# Nanobody changes against 5'-methylthioadenosine phosphorylase

Target, 5'-methylthioadenosine phosphorylase from Alphaproteobacteria: MKRLIFALAATLTTGTAAADGFVMGAGRWTCEQVLTIAAQAEGSEFEQLAGWLMGFWSHATFQRETRFIDIVEDVGGRGIFDATMGECQRAPGDTQLYIVSRSMIENTK

Starting nanobody (numbered sequentially, like the target): QVQLQESGGGLVQAGGSLRLSCAASGSLSNILAMTWYRQAPGKQREWVATMWNLGKTVYASSVEGRFTLSRDNAKNTVYLQMNSLKPEDTAVYYCNLYQNGRDYWGQGTQVTVSS

All structures and effects described here were computed, and none comes from a binding measurement.

## Contacts from the three loops

In step 1, L32→R in the binder's CDR1 greatly reduced predicted binding. L32 had rested against target D82. Arginine might have paired with that acid, but the variant could not be placed reliably on the target, suggesting that fit mattered more here than opposite charge. The starting design remained the parent, the best design so far and the basis for the next change.

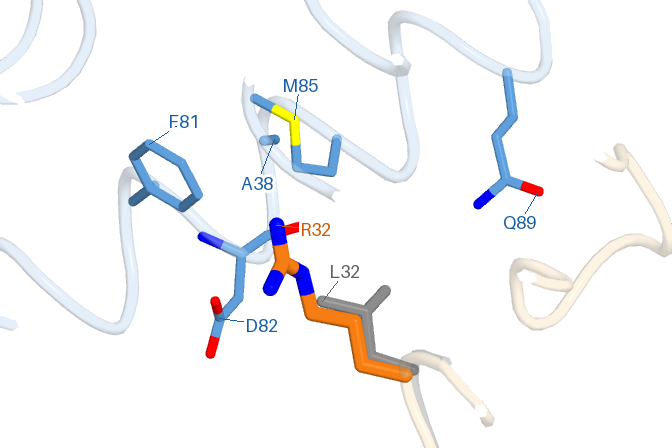
L32→R overlaid on the parent's pose near target D82 and M85, with the old side chain gray, the new one orange and target residues blue. These views use one predicted model apiece and draw its polar contacts as dashes; the discussion ignores those that don't recur across predictions.

Step 2 made G101→E in CDR3, and predicted binding fell sharply. The glycine backbone had hydrogen-bonded to target R78, whereas the variant had no dependable pose. Glutamate could complement R78, but it may also have been repelled by nearby target D82.

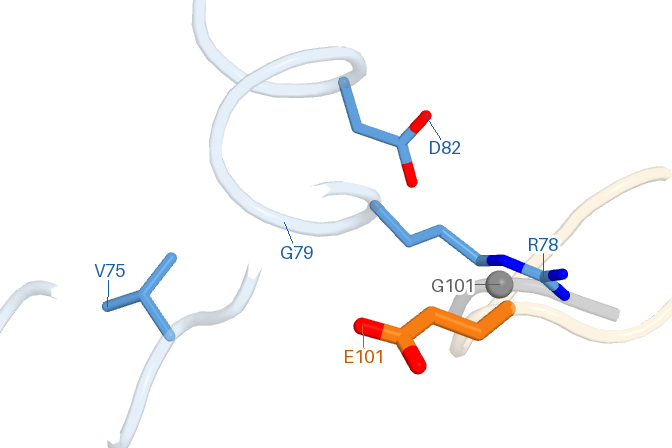
G101→E overlaid on the parent's pose near target R78, G79 and D82.

V58→Y in CDR2, step 3, was predicted to weaken binding greatly. Valine had lain against target T36, and with tyrosine no convincing complex emerged. The ring may have been too large for this contact.

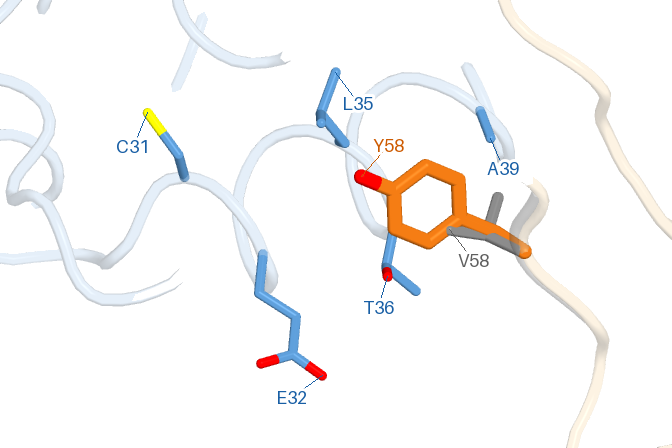
V58→Y overlaid on the parent's pose beside target L35, T36 and A39.

Step 4 tried V58→A, and predicted binding was again much reduced. The variant's placement was uncertain, perhaps because alanine fell short of target T36. Together, the two substitutions suggested a need for something close to valine's size and branched shape.

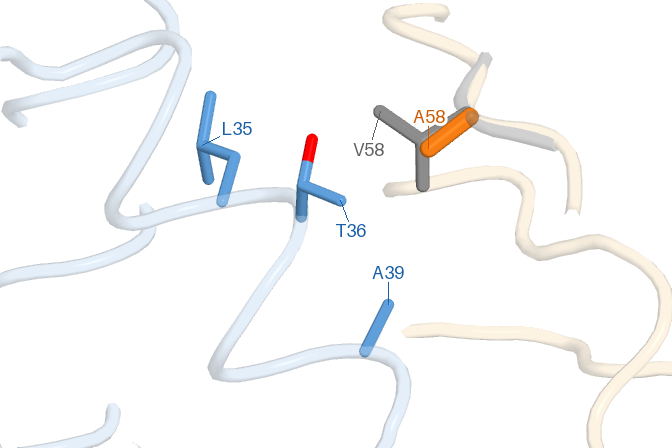
V58→A overlaid on the parent's pose beside target T36.

With G101→H in step 5, predicted binding dropped steeply. No reliable pose remained to show whether the backbone bond to target R78 survived. Histidine and glutamate both carry polar groups that need partners, which this site may not have supplied.

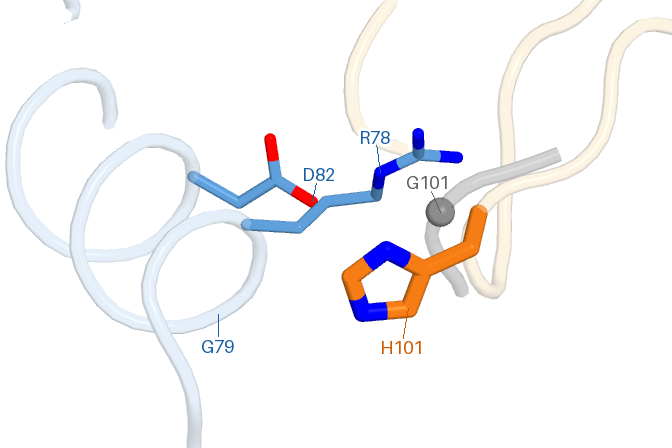
G101→H overlaid on the parent's pose near target R78 and D82.

Step 6, T50→R in CDR2, was predicted to weaken binding severely. Threonine had sat against target A39, and the arginine variant found no settled position. A small nonpolar alanine probably offered neither room nor a partner for a long, charged chain. The starting design was still the parent.

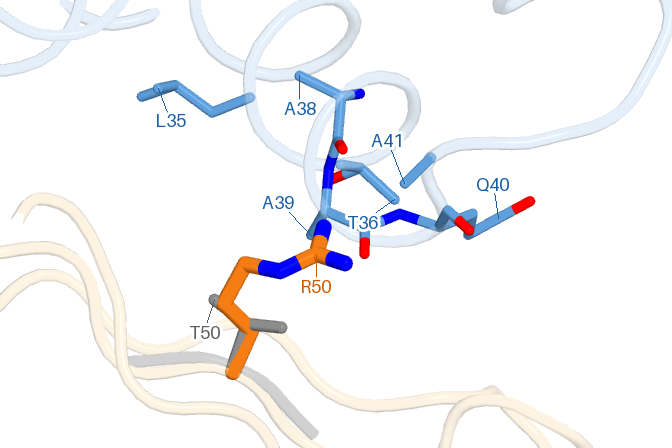
T50→R overlaid on the parent's pose near target A39 and Q40.

In step 7, D103→N in CDR3 improved predicted binding. Neither residue made lasting contact with the target, and the backbone bond from binder G101 to target R78 disappeared, so the contacts did not explain the gain. Removing a negative charge may have altered the loop's shape or eased repulsion from target acids. This variant became the parent.

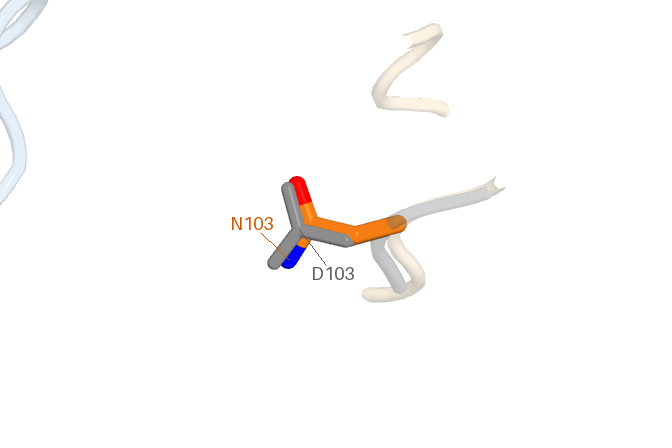
D103→N, with no target residue close enough to be drawn.

## The CDR1 and CDR2 face

Step 8 combined L32→F with L54→Q in CDR2, and predicted binding was greatly reduced. L54 had lain against target Q89 and R90, with a backbone hydrogen bond to Q89. Glutamine kept the Q89 contacts and hydrogen-bonded to R90, but F32 lost touch with target D82 and the binder moved.

In the framework, binder R45 gained a salt bridge to target E42, and W47 traded target A39 for T36. Binder Y98 lost both its packing against D82 and a hydrogen bond it had made to R78 in the parent. The new polar contacts apparently did not compensate, though neither change could be blamed alone.

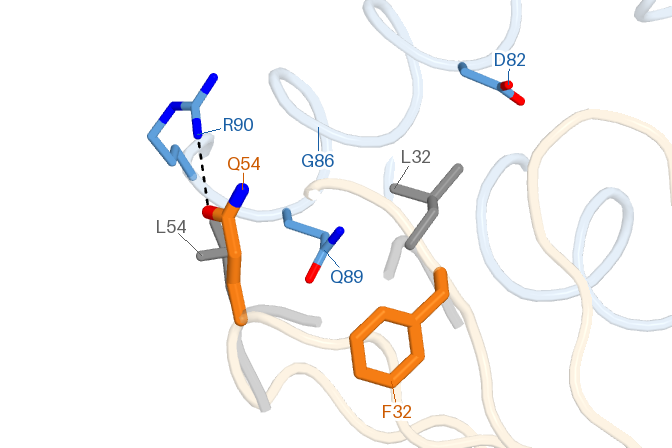
L54→Q and L32→F with target D82, Q89 and R90.

T50→W and L54→N, paired in step 9, were predicted to weaken binding greatly. The variant had no trustworthy pose. Tryptophan may have crowded target A39, or asparagine may have covered Q89 and R90 less well than leucine, but the two effects could not be separated.

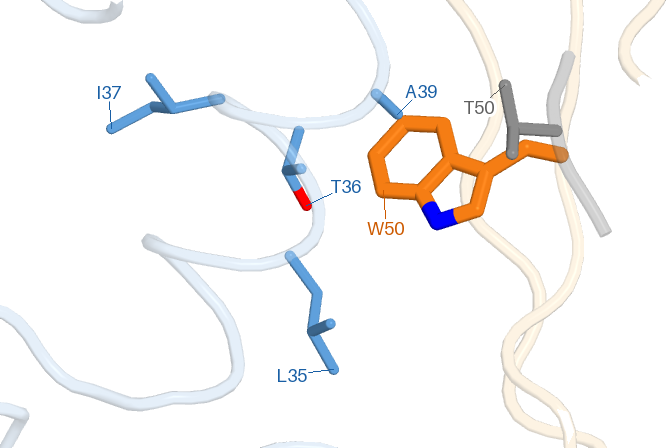
T50→W overlaid on the parent's pose near target T36 and A39.

Step 10 made L54→W alone, and predicted binding fell far below the parent's. Leucine's fit against target Q89 and R90 gave way to an uncertain placement. Tryptophan is also hydrophobic, so shape appeared to matter as well as nonpolar character.

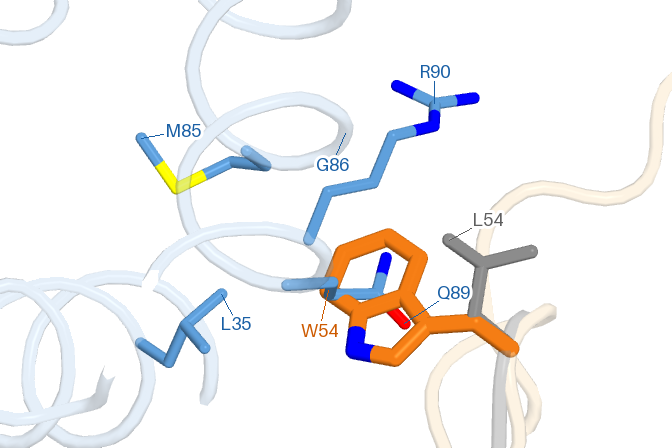
L54→W overlaid on the parent's pose near target G86, Q89 and R90.

For L32→Y in step 11, predicted binding was reduced. Like phenylalanine earlier, tyrosine failed to keep leucine's contact with target D82. Binder Y98 also stopped packing against D82, while W47 gained a contact with target T36. A ring at position 32 seemed to disturb the fit around the aspartate.

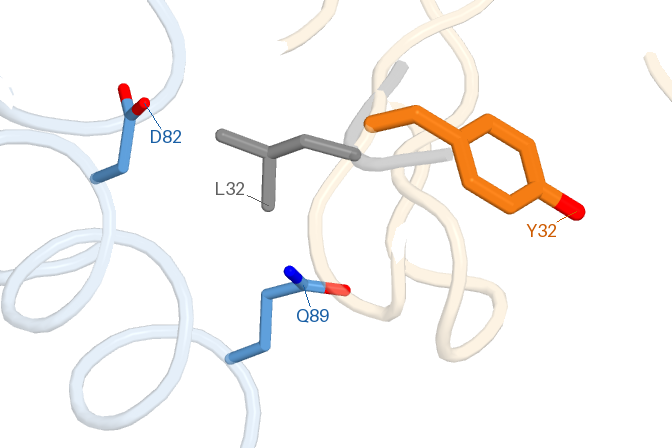
L32→Y with target D82 and Q89.

Step 12 paired L32→G with K56→M in CDR2, and predicted binding was sharply reduced. In the parent, L32 had touched target D82 and K56 had lain along target L35, but the variant could not be positioned with confidence. Methionine would ordinarily suit a leucine neighbour, whereas glycine removed a side chain and probably loosened CDR1. Neither change was tested alone.

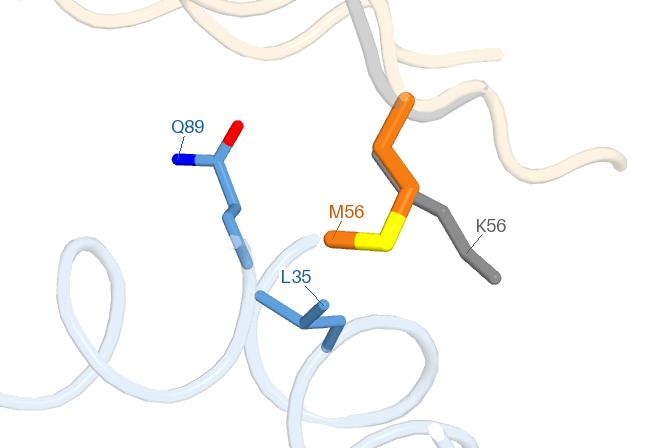
K56→M overlaid on the parent's pose near target L35 and Q89.

L54→R, in step 13, was predicted to weaken binding markedly. No dependable complex was obtained. The change put a positive charge where leucine had met target R90, so repulsion was a plausible contributor.

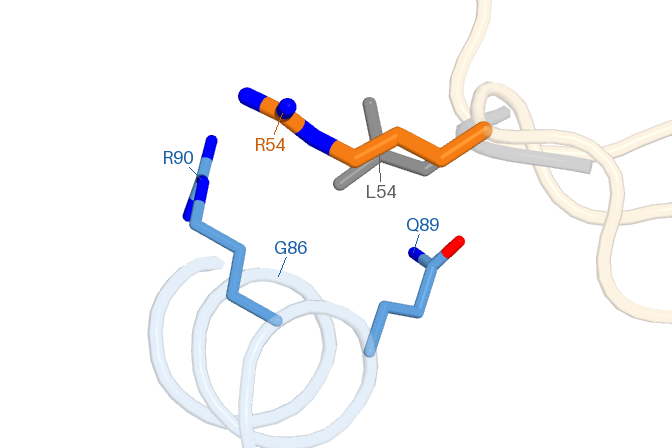
L54→R overlaid on the parent's pose near target Q89 and R90.

In step 14, L54→K with K56→T greatly reduced predicted binding. K54 kept the backbone bond and packing with target Q89 but brought its charge close to R90, supporting the repulsion idea. The shorter T56 only grazed target L35 and Q89. The binder also shifted, and its Y98 lost the hydrogen bond to R78, so charge may have been only part of the cause.

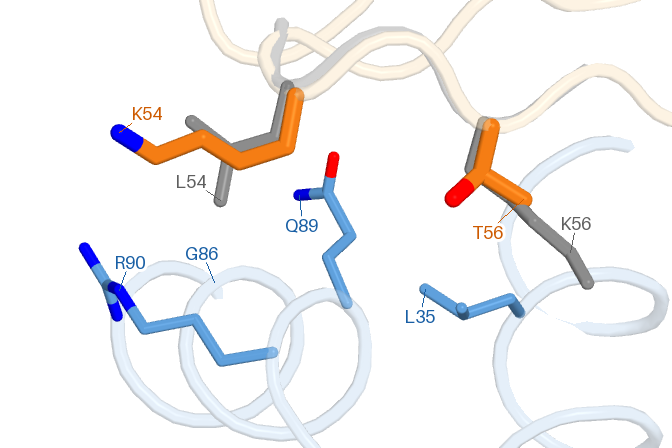
L54→K and K56→T with target L35, Q89 and R90.

Step 15 made W52→H in CDR2, and predicted binding dropped heavily. Tryptophan had spanned target L35, A38, A39, M85 and Q89 while hydrogen-bonding to the L35 backbone. The histidine variant had no reliable pose, probably because its smaller, more polar ring could not cover this largely nonpolar patch. The step 7 design remained the parent.

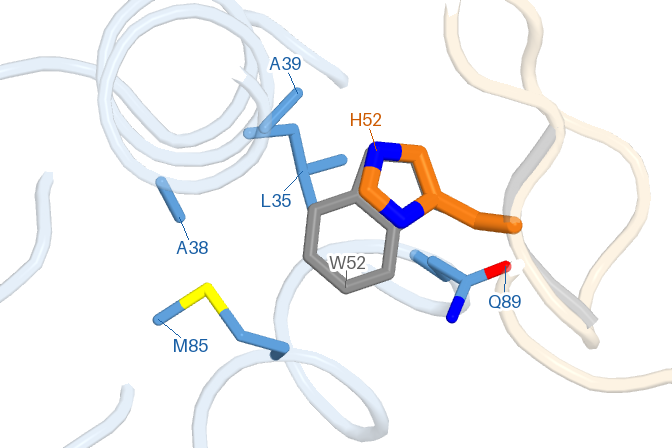
W52→H overlaid on the parent's pose among target L35, A38, A39, M85 and Q89.

## Positions near R78, D82 and Q89 of the target

Step 16 combined I31→V in CDR1 with G101→F, and predicted binding was improved. Position 31 had no persistent target contact before or after. G101 had only brushed target R78 and D82, whereas phenylalanine lay against R78, G79 and D82, although binder Y98 lost its hydrogen bond to R78.

A flat, nonpolar ring can sit close to a helix where glycine leaves its surface open, which may explain why it fared differently from glutamate and histidine. Those had been tried on an earlier parent, however, and a contribution from V31 could not be excluded. Both changes were carried forward.

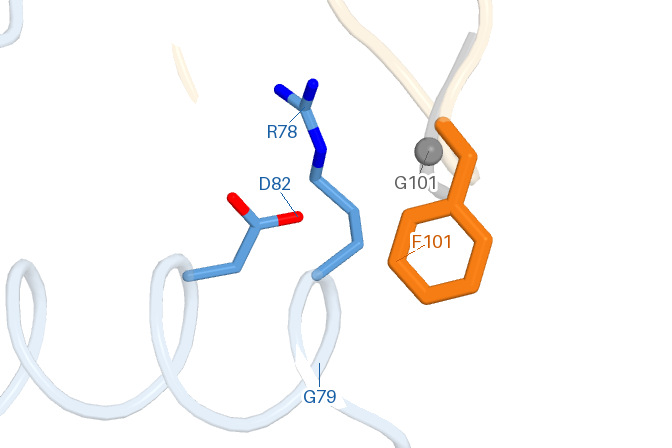
G101→F with target R78, G79 and D82.

With L54→F in step 17, predicted binding was much reduced. Leucine's contacts with target Q89 and R90 could not be confirmed, because the pose became uncertain. As with tryptophan, a rigid ring seemed a poor substitute for a compact branched chain.

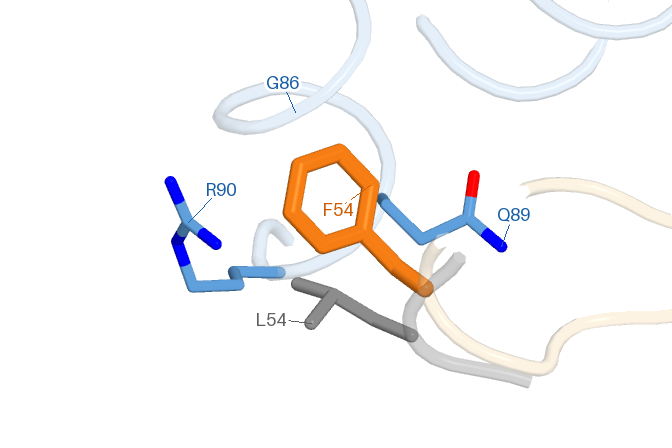
L54→F with target G86, Q89 and R90.

W52→F and F101→M together, in step 18, were predicted to weaken binding. F52 still touched target L35, A39 and Q89, but it lost A38, M85 and the hydrogen bond to the L35 backbone, for which phenylalanine has no donor. M101 reached only R78, giving up G79 and D82. Binder Y98 regained its bond to R78, which apparently did not offset the thinner coverage at the two sites.

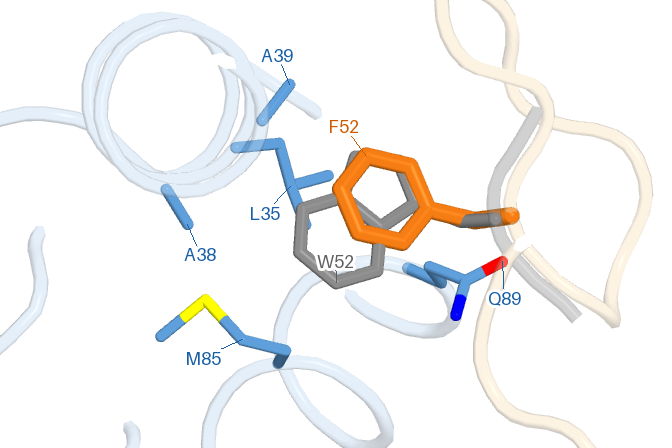
W52→F among target L35, A38, A39, M85 and Q89.

Step 19, G55→S in CDR2, greatly reduced predicted binding. Glycine had made only glancing contact with target Q89; serine made none that lasted, and the binder changed position. So faint a contact hardly explained the loss. Glycine may have allowed a backbone turn that positioned the neighbouring CDR2 residues.

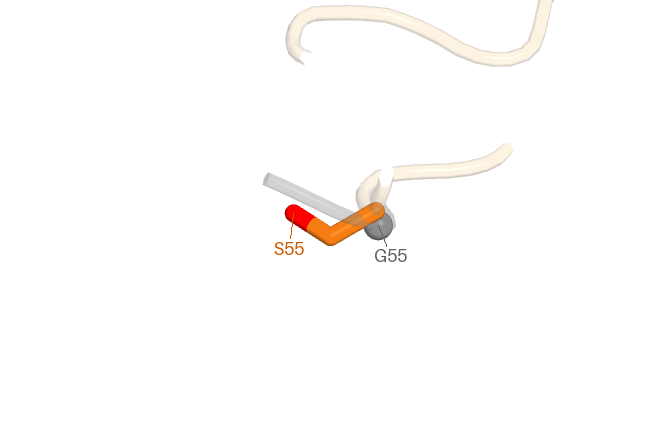
G55→S, with the parent overlaid on the new pose and no target residue close enough to be drawn.

## The resulting interface

The best design was that of step 16, carrying I31→V, G101→F and D103→N. Its interface was modelled with confidence, and its predicted binding was greatly improved over the start.

Final nanobody: QVQLQESGGGLVQAGGSLRLSCAASGSLSNVLAMTWYRQAPGKQREWVATMWNLGKTVYASSVEGRFTLSRDNAKNTVYLQMNSLKPEDTAVYYCNLYQNFRNYWGQGTQVTVSS

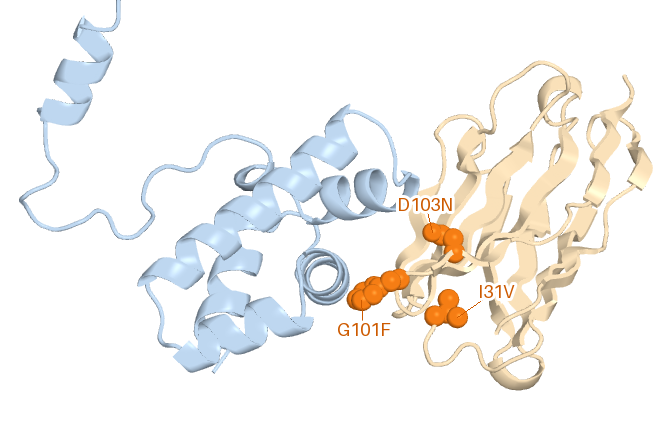
The whole final complex, with the target pale blue, the binder pale orange and the side chains that differ from the start as orange spheres.

On this helical site, the predictions favored a CDR2 left as it began. Binder W52 supplied a broad ring over target L35, A38, A39 and M85, plus a hydrogen bond to the L35 backbone. N53 and the L54 backbone hydrogen-bonded to target Q89, with K56 alongside. Compact side chains suited the neighbouring contacts: T50 at target A39, V58 at T36 and L54 at Q89 and R90. Glycine was preferred to serine at 55, and framework W47 covered target A39 and Q40.

Around target R78, G79 and D82, the predictions favored leucine at binder position 32, the hydrogen bond from Y98 to D82, and a nonpolar ring at 101, tested together with V31. Neutral asparagine was preferred to aspartate at 103, away from the target.

The predictions argued against rings at binder positions 32, 54 and 58, shrinking W52 or V58, glutamate or histidine at 101, and positive charge at 32, 50 or 54. Overall, they favored closely fitting side chains over charges placed opposite charged target residues.